Engineer: What surface does this minibinder cover on the Clostridium phage metallopeptidase domain-containing protein?

Target: MNIIINNQNIITNNQINRVVKLTKFKDLDNTKLLVLEKKANIFQVNKIIYYINFLETHNCEGLYHQGKDFVILKLYNLDGNTEDKRLYGMGVLLHELKHRDDLMLNGMTTEISADNYAKKFLNNNSNVIKGILKLKNEWEVEEF

Starting binder: QEYNQEVVVGQQLYRAIKKNPEKVRRVLRENIEKLREVLEEYGDELSEKEKELIEDLIDIFESILEQYLGSV

The two are predicted to dock like this:
């Protein structure tokens, strides 16, 4: 993926790329990704900080823009420690990429399709993902 | 040239739009305004990659406004 901004304090670019490579989603090299670790400040350009303010939510947050082939991943609204944020943040990314894949293949997508894919992928690949994301505990992902 | 949804928002952003559309509209408009000010004031100092990011974000936020929030 083309990771435009990620401060890498929660999930590294290497971790993202390694998990995404397991998905077998097609043509992701140019798909853009913006990773938001903080609510108010997102990136710096010439010592000027720009704001992207997504609304408060109580769970994982993301969106996919088909025309731009662009994913936004909001990590700052996730509960738990850094490991929880890696796991559930990865789940949000997989959810948005499934929206992308559904739109490419079928011309339509649903929240049920994206949620089911993300849960199944994380749970079925748990040993590999545990190693990549440096997770210490076992899990069963229930929602995204 | 008929496409499905230009932007697919996550379930939680969709709920926020339904719960308080005026707040979401205000936040999106503020984000767009700030990004446009950066292009106008600092455009000559930005790399092509930085300009593309800012333009993409403006387009994404405008798509959300048009698709989910409409004109007042």
């Amino acid at each position: 993926m083309n990771i435009i901004i990620n401060n890498q304090n929660i999930i590294t670019n290497n971790q993202i790329n390694r998990v995404v490579k397991l998905t077998k989603f097609k043509d992701l090299d140019n798909t853009k990704l913006l990773v938001l670790e903080k609510k108010a400040n997102i990136f710096q350009v010439n010592k000027i900080i720009y704001y992207i303010n997504f609304l408060e939510t109580h769970n994982c947050e993301g969106l996919y823009h088909q025309g731009k082939d662009f994913v936004i991943l909001k990590l700052y609204n996730l509960d738990g420690n850094t490991e929880d944020k890696r796991l559930y943040g990865m789940g949000v990314l997989l959810h948005e990429l499934k929206h992308r894949d559904d739109l490419m293949l079928n011309g339509m997508t649903t929240e049920i399709s994206a949620d089911n894919y993300a849960k199944k992928f994380l749970n079925n690949n748990s040993n590999v993902i545990k190693g990549i994301l440096k997770l210490k505990n076992e899990w069963e992902v229930e929602e995204f | 040239q008929e496409y499905n949804q230009e932007v697919v928002v996550g379930q939680q952003l969709y709920r926020a739009i339904k719960k308080n559309p005026e707040k979401v509209r205000r936040v999106l408009r503020e984000n767009i305004e700030k990004l446009r000010e950066v292009l106008e004031e600092y455009g000559d100092e930005l790399s092509e990659k930085e300009k593309e990011l800012i333009e993409d974000l403006i387009d994404i936020f405008e798509s959300i406004l048009e698709q989910y929030l409409g004109s007042v």

Analyst: It covers a strand edge at the target's Tyr64, a hydrophobic patch around Ile52, Phe70 and Ile72, and nearby Lys32 and Lys68. The structures are models, so every binding effect is predicted rather than measured.

Engineer: What does the binder's Asp56 to Trp do, in helix 3?

Analyst: Asp56 forms salt bridges with the target's Lys32 and Lys68 and touches Phe70. Predicted affinity falls sharply, and no reliable pose emerges. A bulky, neutral ring probably cannot replace a carboxylate between two lysines. The starting design remains the parent, the best so far.

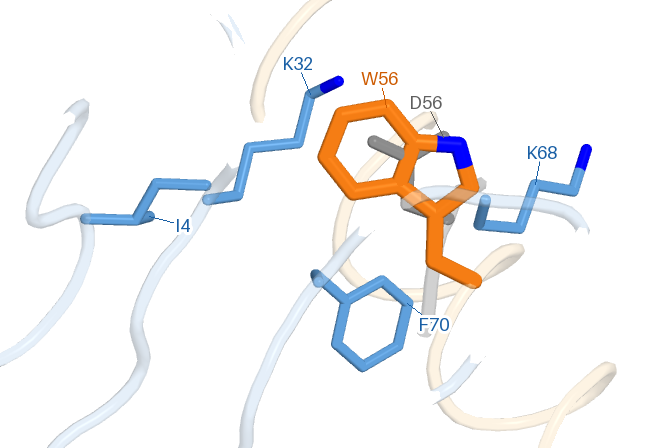
Asp56 to Trp near target Lys32, Lys68 and Phe70, with the old side chain gray, the new orange and target residues blue. The close-ups each come from a single predicted structure, whose polar contacts are dashed; the text counts only contacts that most of the models share.

Engineer: What about Glu6 to Tyr with Leu57 to Ala?

Analyst: Glu6, in a loop, touches the target's His65 and pairs backbones with Gln66; Leu57, in helix 3, meets target Ile52. The pair scores far below the parent, without a dependable pose. Shrinking leucine may leave a cavity, but either substitution could be responsible.

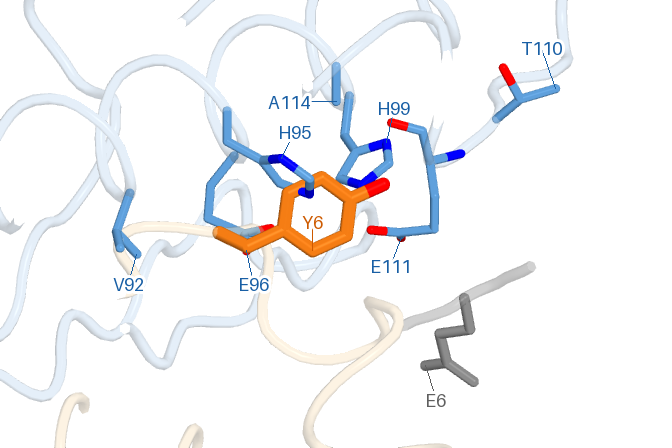
Glu6 to Tyr, overlaid on the parent's pose, near target His95, His99 and Glu111.

Engineer: And Asn4 to Met with Val9 to Arg?

Analyst: Loop residue Asn4 grazes the target's Gln66, and strand residue Val9 grazes its Leu63 and Glu111. Predicted affinity falls. Met4 finds no lasting partner, while Arg9 forms salt bridges with target Glu61, Glu96 and Asp115. The binder shifts and its Val7 and Gln12 lose packing, perhaps outweighing those bridges.

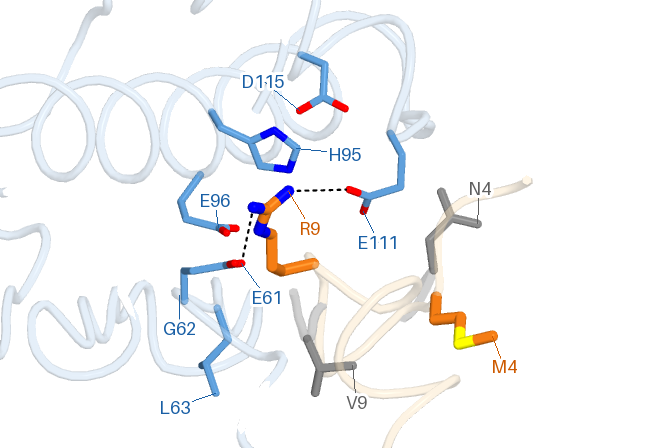
Val9 to Arg and Asn4 to Met, with target Glu61, Glu96 and Asp115.

Engineer: How do Arg15 to Lys and Ser63 to His fare?

Analyst: Arg15, in helix 1, has no stable target contact; Ser63, in helix 3, hydrogen-bonds to the target's His65. Predicted affinity holds level, so the parent stays. Lys15 remains free, and the new histidine keeps the bond and adds packing, though binder Gln12 leaves target Thr57.

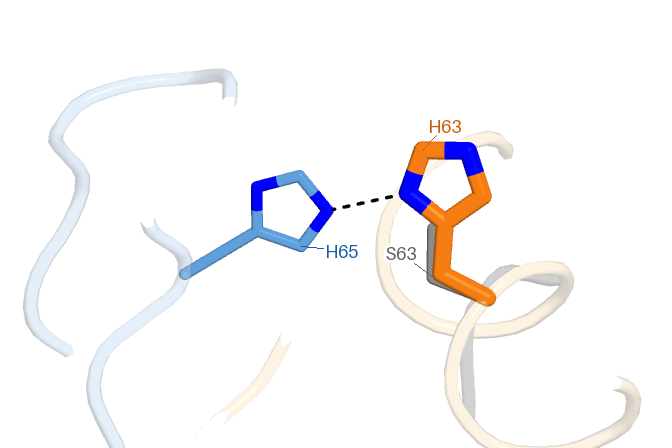
Ser63 to His beside target His65.

Engineer: What happens with Leu13 to Met and Tyr42 to His?

Analyst: Leu13, in helix 1, rests on the target's Phe54 and Leu55, and Tyr42, in helix 2, on its Ile48. The pair is predicted to boost binding and becomes the parent. Met13 touches target Leu55 and Cys60, while His42 keeps Ile48. Flexible methionine may fit that loop better, though neither substitution is isolated.

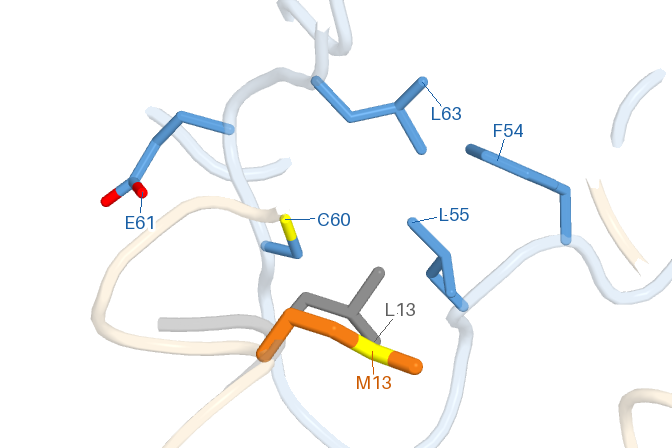
Leu13 to Met among target Phe54, Leu55 and Cys60.

Engineer: How about Val9 to Thr with Leu57 to Gln?

Analyst: Val9 brushes the target's Leu63, and Leu57 now lightly contacts its Leu34, Phe43, Phe70 and Ile72. Predicted affinity falls steeply, leaving the pose uncertain. Both trials replacing Leu57 suggest it supplies useful hydrophobic bulk, but each includes another substitution.

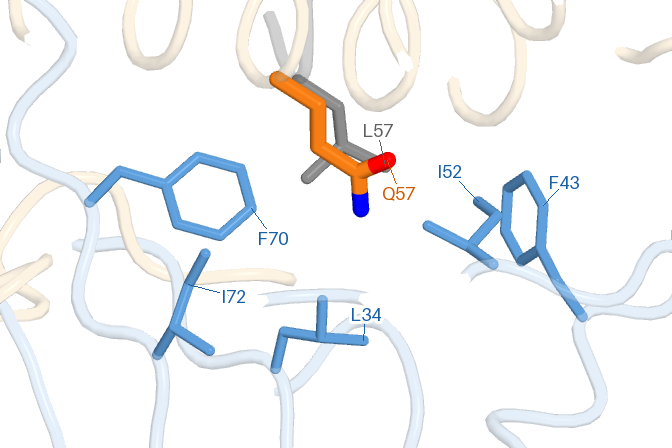
Leu57 to Gln, overlaid on the parent's pose, near target Phe43, Phe70 and Ile72.

Engineer: What does Asn31 to Asp do in helix 2?

Analyst: Asn31 touches the target's Ile52 and Asn53 and hydrogen-bonds to the latter's backbone. The variant scores alongside the parent and is not kept. Asp31 adds a bond to target Phe54's backbone, perhaps offset by the cost of shielding a charge from water.

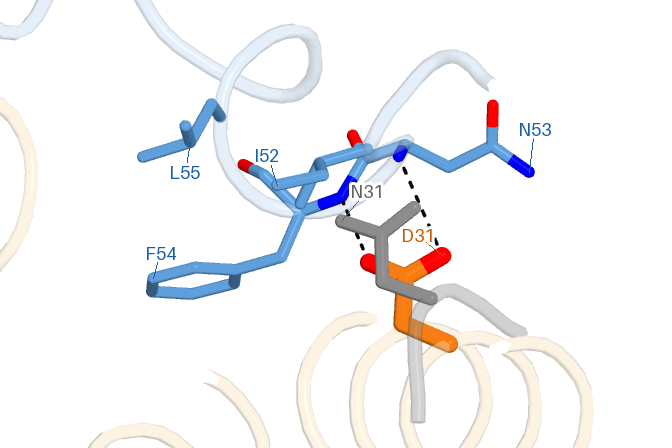
Asn31 to Asp beside target Ile52, Asn53 and Phe54.

Engineer: And Glu50 to Asp, in helix 3?

Analyst: Glu50 lies against the target's Val45. Predicted binding is essentially unchanged, and the parent stands. Asp50 keeps that contact, so the extra length seems unnecessary.

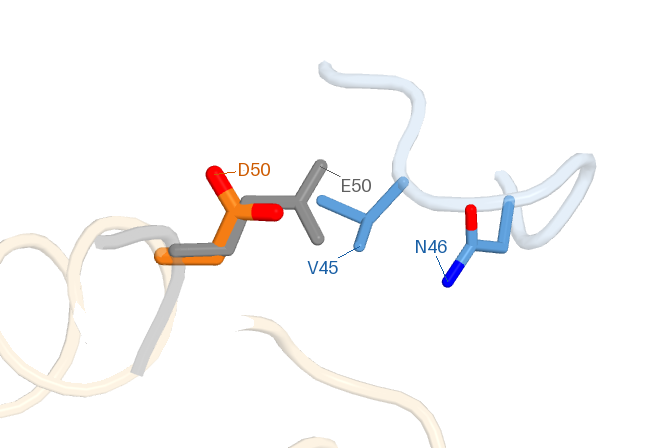
Glu50 to Asp near target Val45 and Asn46.

Engineer: What comes of Lys34 to Asn, in helix 2?

Analyst: Lys34 only skims the target's Tyr51. Predicted affinity rises, making this the parent. Asn34 has no persistent target contact, but binder Glu6 gains a hydrogen bond and packing with target His65, and binder Glu2 reaches target Thr110. The benefit may be indirect; local contacts do not explain it.

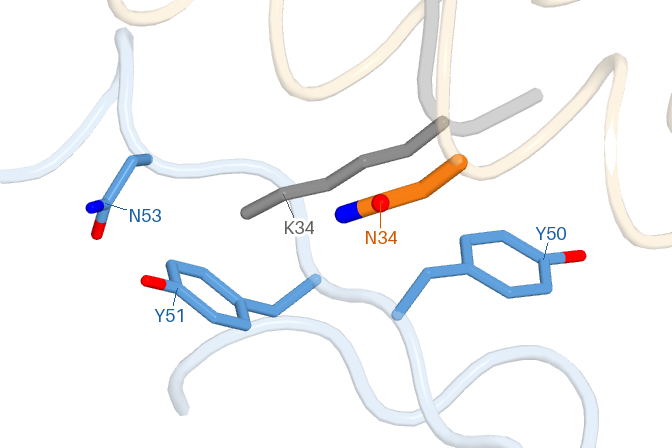
Lys34 to Asn near target Tyr50, Tyr51 and Asn53.

Engineer: What about Leu53 to Arg, in helix 3?

Analyst: Leu53 nestles against the target's Ile4, Ile5, Phe43 and Phe70. Arginine is predicted to diminish binding greatly, and the model finds no convincing placement. These hydrocarbon side chains likely offer its charge no compensation.

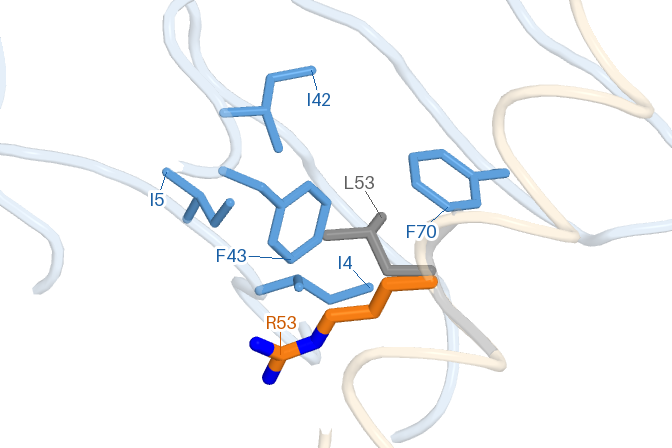
Leu53 to Arg, overlaid on the parent's pose, among target Ile4, Ile5, Phe43 and Phe70.

Engineer: How does Gln12 to Ala combine with Asn31 to Asp?

Analyst: Gln12, in helix 1, contacts the target's Thr57 and Glu61, while Asn31 contacts its Ile52. The combination scores below the parent. Ala12 touches target Asn59 instead, and Asp31 bonds to the Asn53 and Phe54 backbones. Binder Met13 loses its backbone bond to target Glu61, and binder Ile60 loses some packing. This trial cannot apportion the loss.

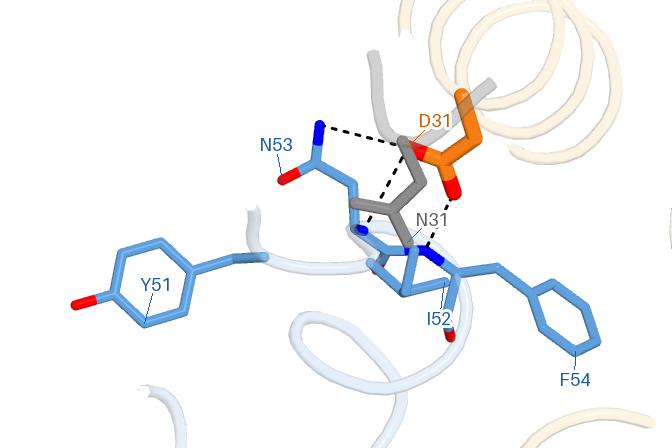
Asn31 to Asp near target Tyr51, Ile52, Asn53 and Phe54.

Engineer: And Asn31 to Asp alone on this parent?

Analyst: Again the asparagine starts against the target's Ile52, and predicted affinity falls. Asp31 makes the same two bonds, but binder Gln12, Met13 and Ile60 each lose a contact. The substitution is neutral in the Lys34 parent, so its effect appears to depend on context, possibly on that nearby positive charge.

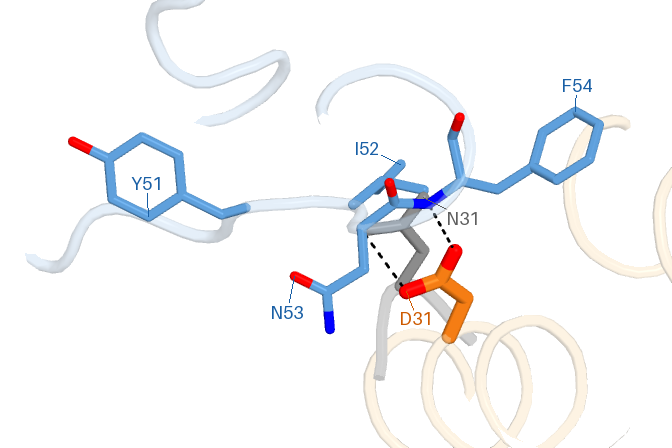
Asn31 to Asp alongside target Ile52, Asn53 and Phe54.

Engineer: What do Glu6 to Asp and Ile60 to Glu do?

Analyst: Glu6 hydrogen-bonds to the target's His65 and Gln66; Ile60, in helix 3, sits against its Leu63, His65, Phe70 and Ile72. Together they score far below the parent, with no trustworthy pose. Burying glutamate in that patch is plausibly costly, though shortening Glu6 may contribute.

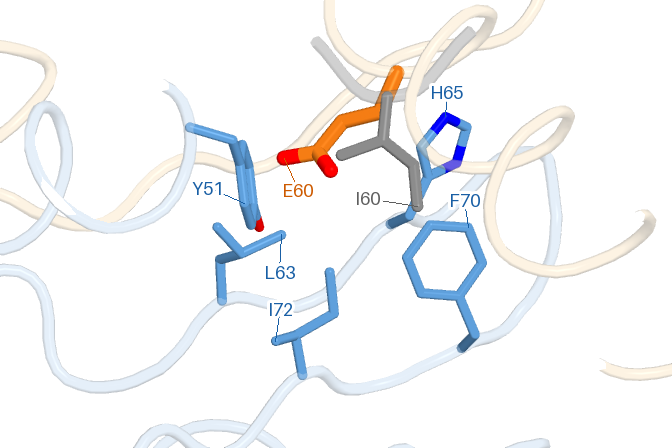
Ile60 to Glu among target Leu63, His65, Phe70 and Ile72.

Engineer: How about Val8 to Ile with Asp59 to Glu?

Analyst: Val8, on the strand, pairs backbones with the target's Tyr64 and touches His99. Asp59, in helix 3, forms a salt bridge with target Lys68. Predicted affinity rises, and both are carried forward. Those contacts persist, while binder Gln12 gains a bond to target His58's backbone and binder Leu35 meets target Ile52. Slightly larger side chains of the same chemistry may fit better, but their contributions cannot be separated.

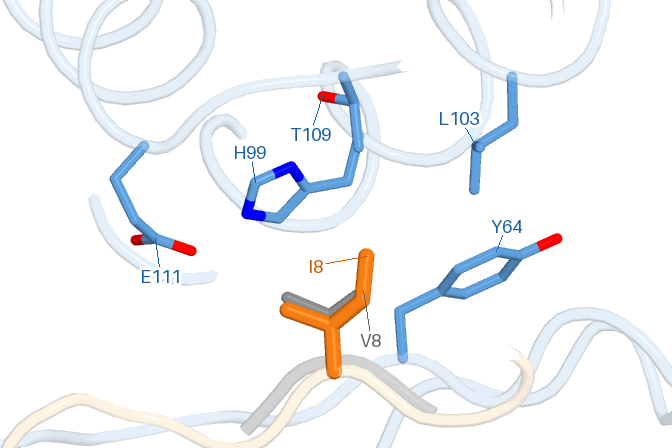
Val8 to Ile near target Tyr64, His99 and Leu103.

Engineer: What does Val7 to Lys do on the strand?

Analyst: Val7 leans on the target's His65. Predicted affinity falls a long way. Lys7 merely grazes target Gln66, and binder Val9 takes over Ile8's contacts with target Tyr64 and His99. The strand slips by one residue, suggesting that valine helps hold its register.

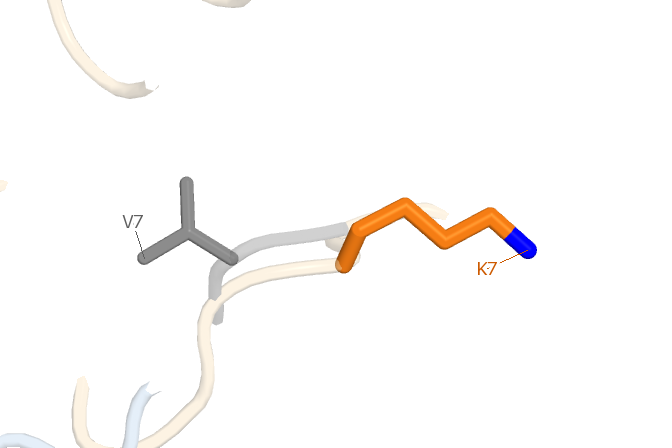
Val7 to Lys, with the old binder overlaid on the new pose and no target residue close enough to draw.

Engineer: And Ile60 to His?

Analyst: Ile60 presses against the target's His65, Phe70 and Ile72. Histidine is predicted to diminish binding severely and yields no credible pose. As with glutamate, a polar group seems ill suited to this hydrophobic patch, and here the substitution is isolated.

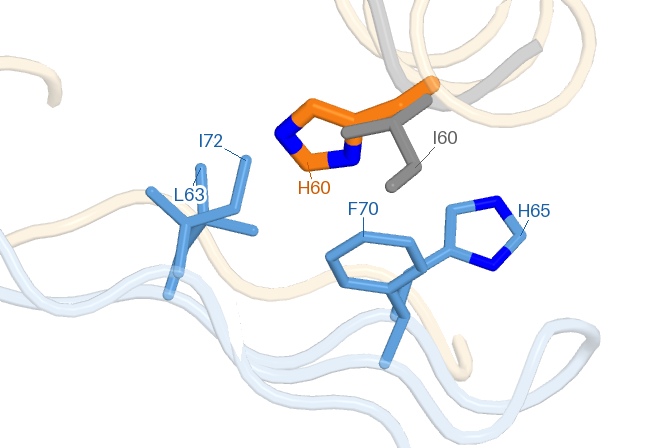
Ile60 to His, overlaid on the parent's pose, near target His65, Phe70 and Ile72.

Engineer: What about Val7 to Tyr with Ile54 to Thr?

Analyst: Val7 contacts the target's His65, while Ile54, in helix 3, has no regular target partner. The variant scores far below the parent. Tyr7 keeps His65 and Thr54 hydrogen-bonds to target Tyr50, but the binder moves, losing its Gly10 backbone pairing with target Gly62. Like lysine, tyrosine may be too large at position 7, though Thr54 could share responsibility.

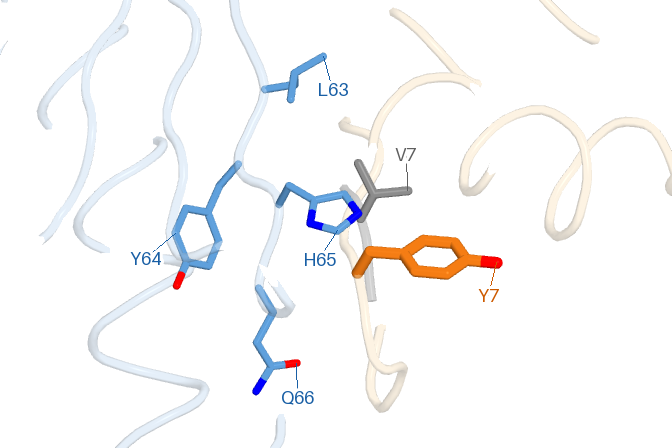
Val7 to Tyr beside target Tyr64, His65 and Gln66.

Engineer: Which design comes out best, and what does this target want?

Analyst: The best carries Ile8, Met13, Asn34, His42 and Glu59. Its predicted affinity is far above the starting design's, with a confidently modelled interface.

Best binder: QEYNQEVIVGQQMYRAIKKNPEKVRRVLRENIENLREVLEEHGDELSEKEKELIEDLIEIFESILEQYLGSV

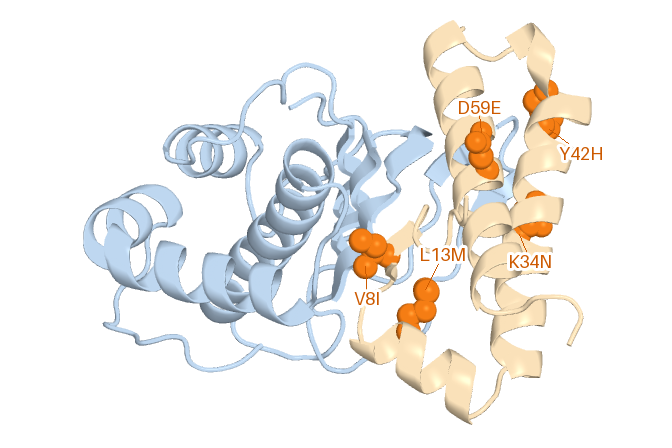
The final complex, with the target pale blue, the binder pale orange and side chains differing from the start as orange spheres.

Analyst: The predictions favor hydrophobic side chains at binder positions 53 and 60, and probably 57, around the target's Phe70. They favor acids at binder 56 and 59, facing the target's lysines. Along the target's strand edge, they favor compact Val7 and Ile8 with backbone pairing intact, and binder Gln12, Met13 and neutral Asn31 suit the adjoining target loop. They disfavor charged or polar groups in the hydrophobic patch, bulk in place of Asp56, long side chains at position 7, and new polar contacts that come with a displaced binder.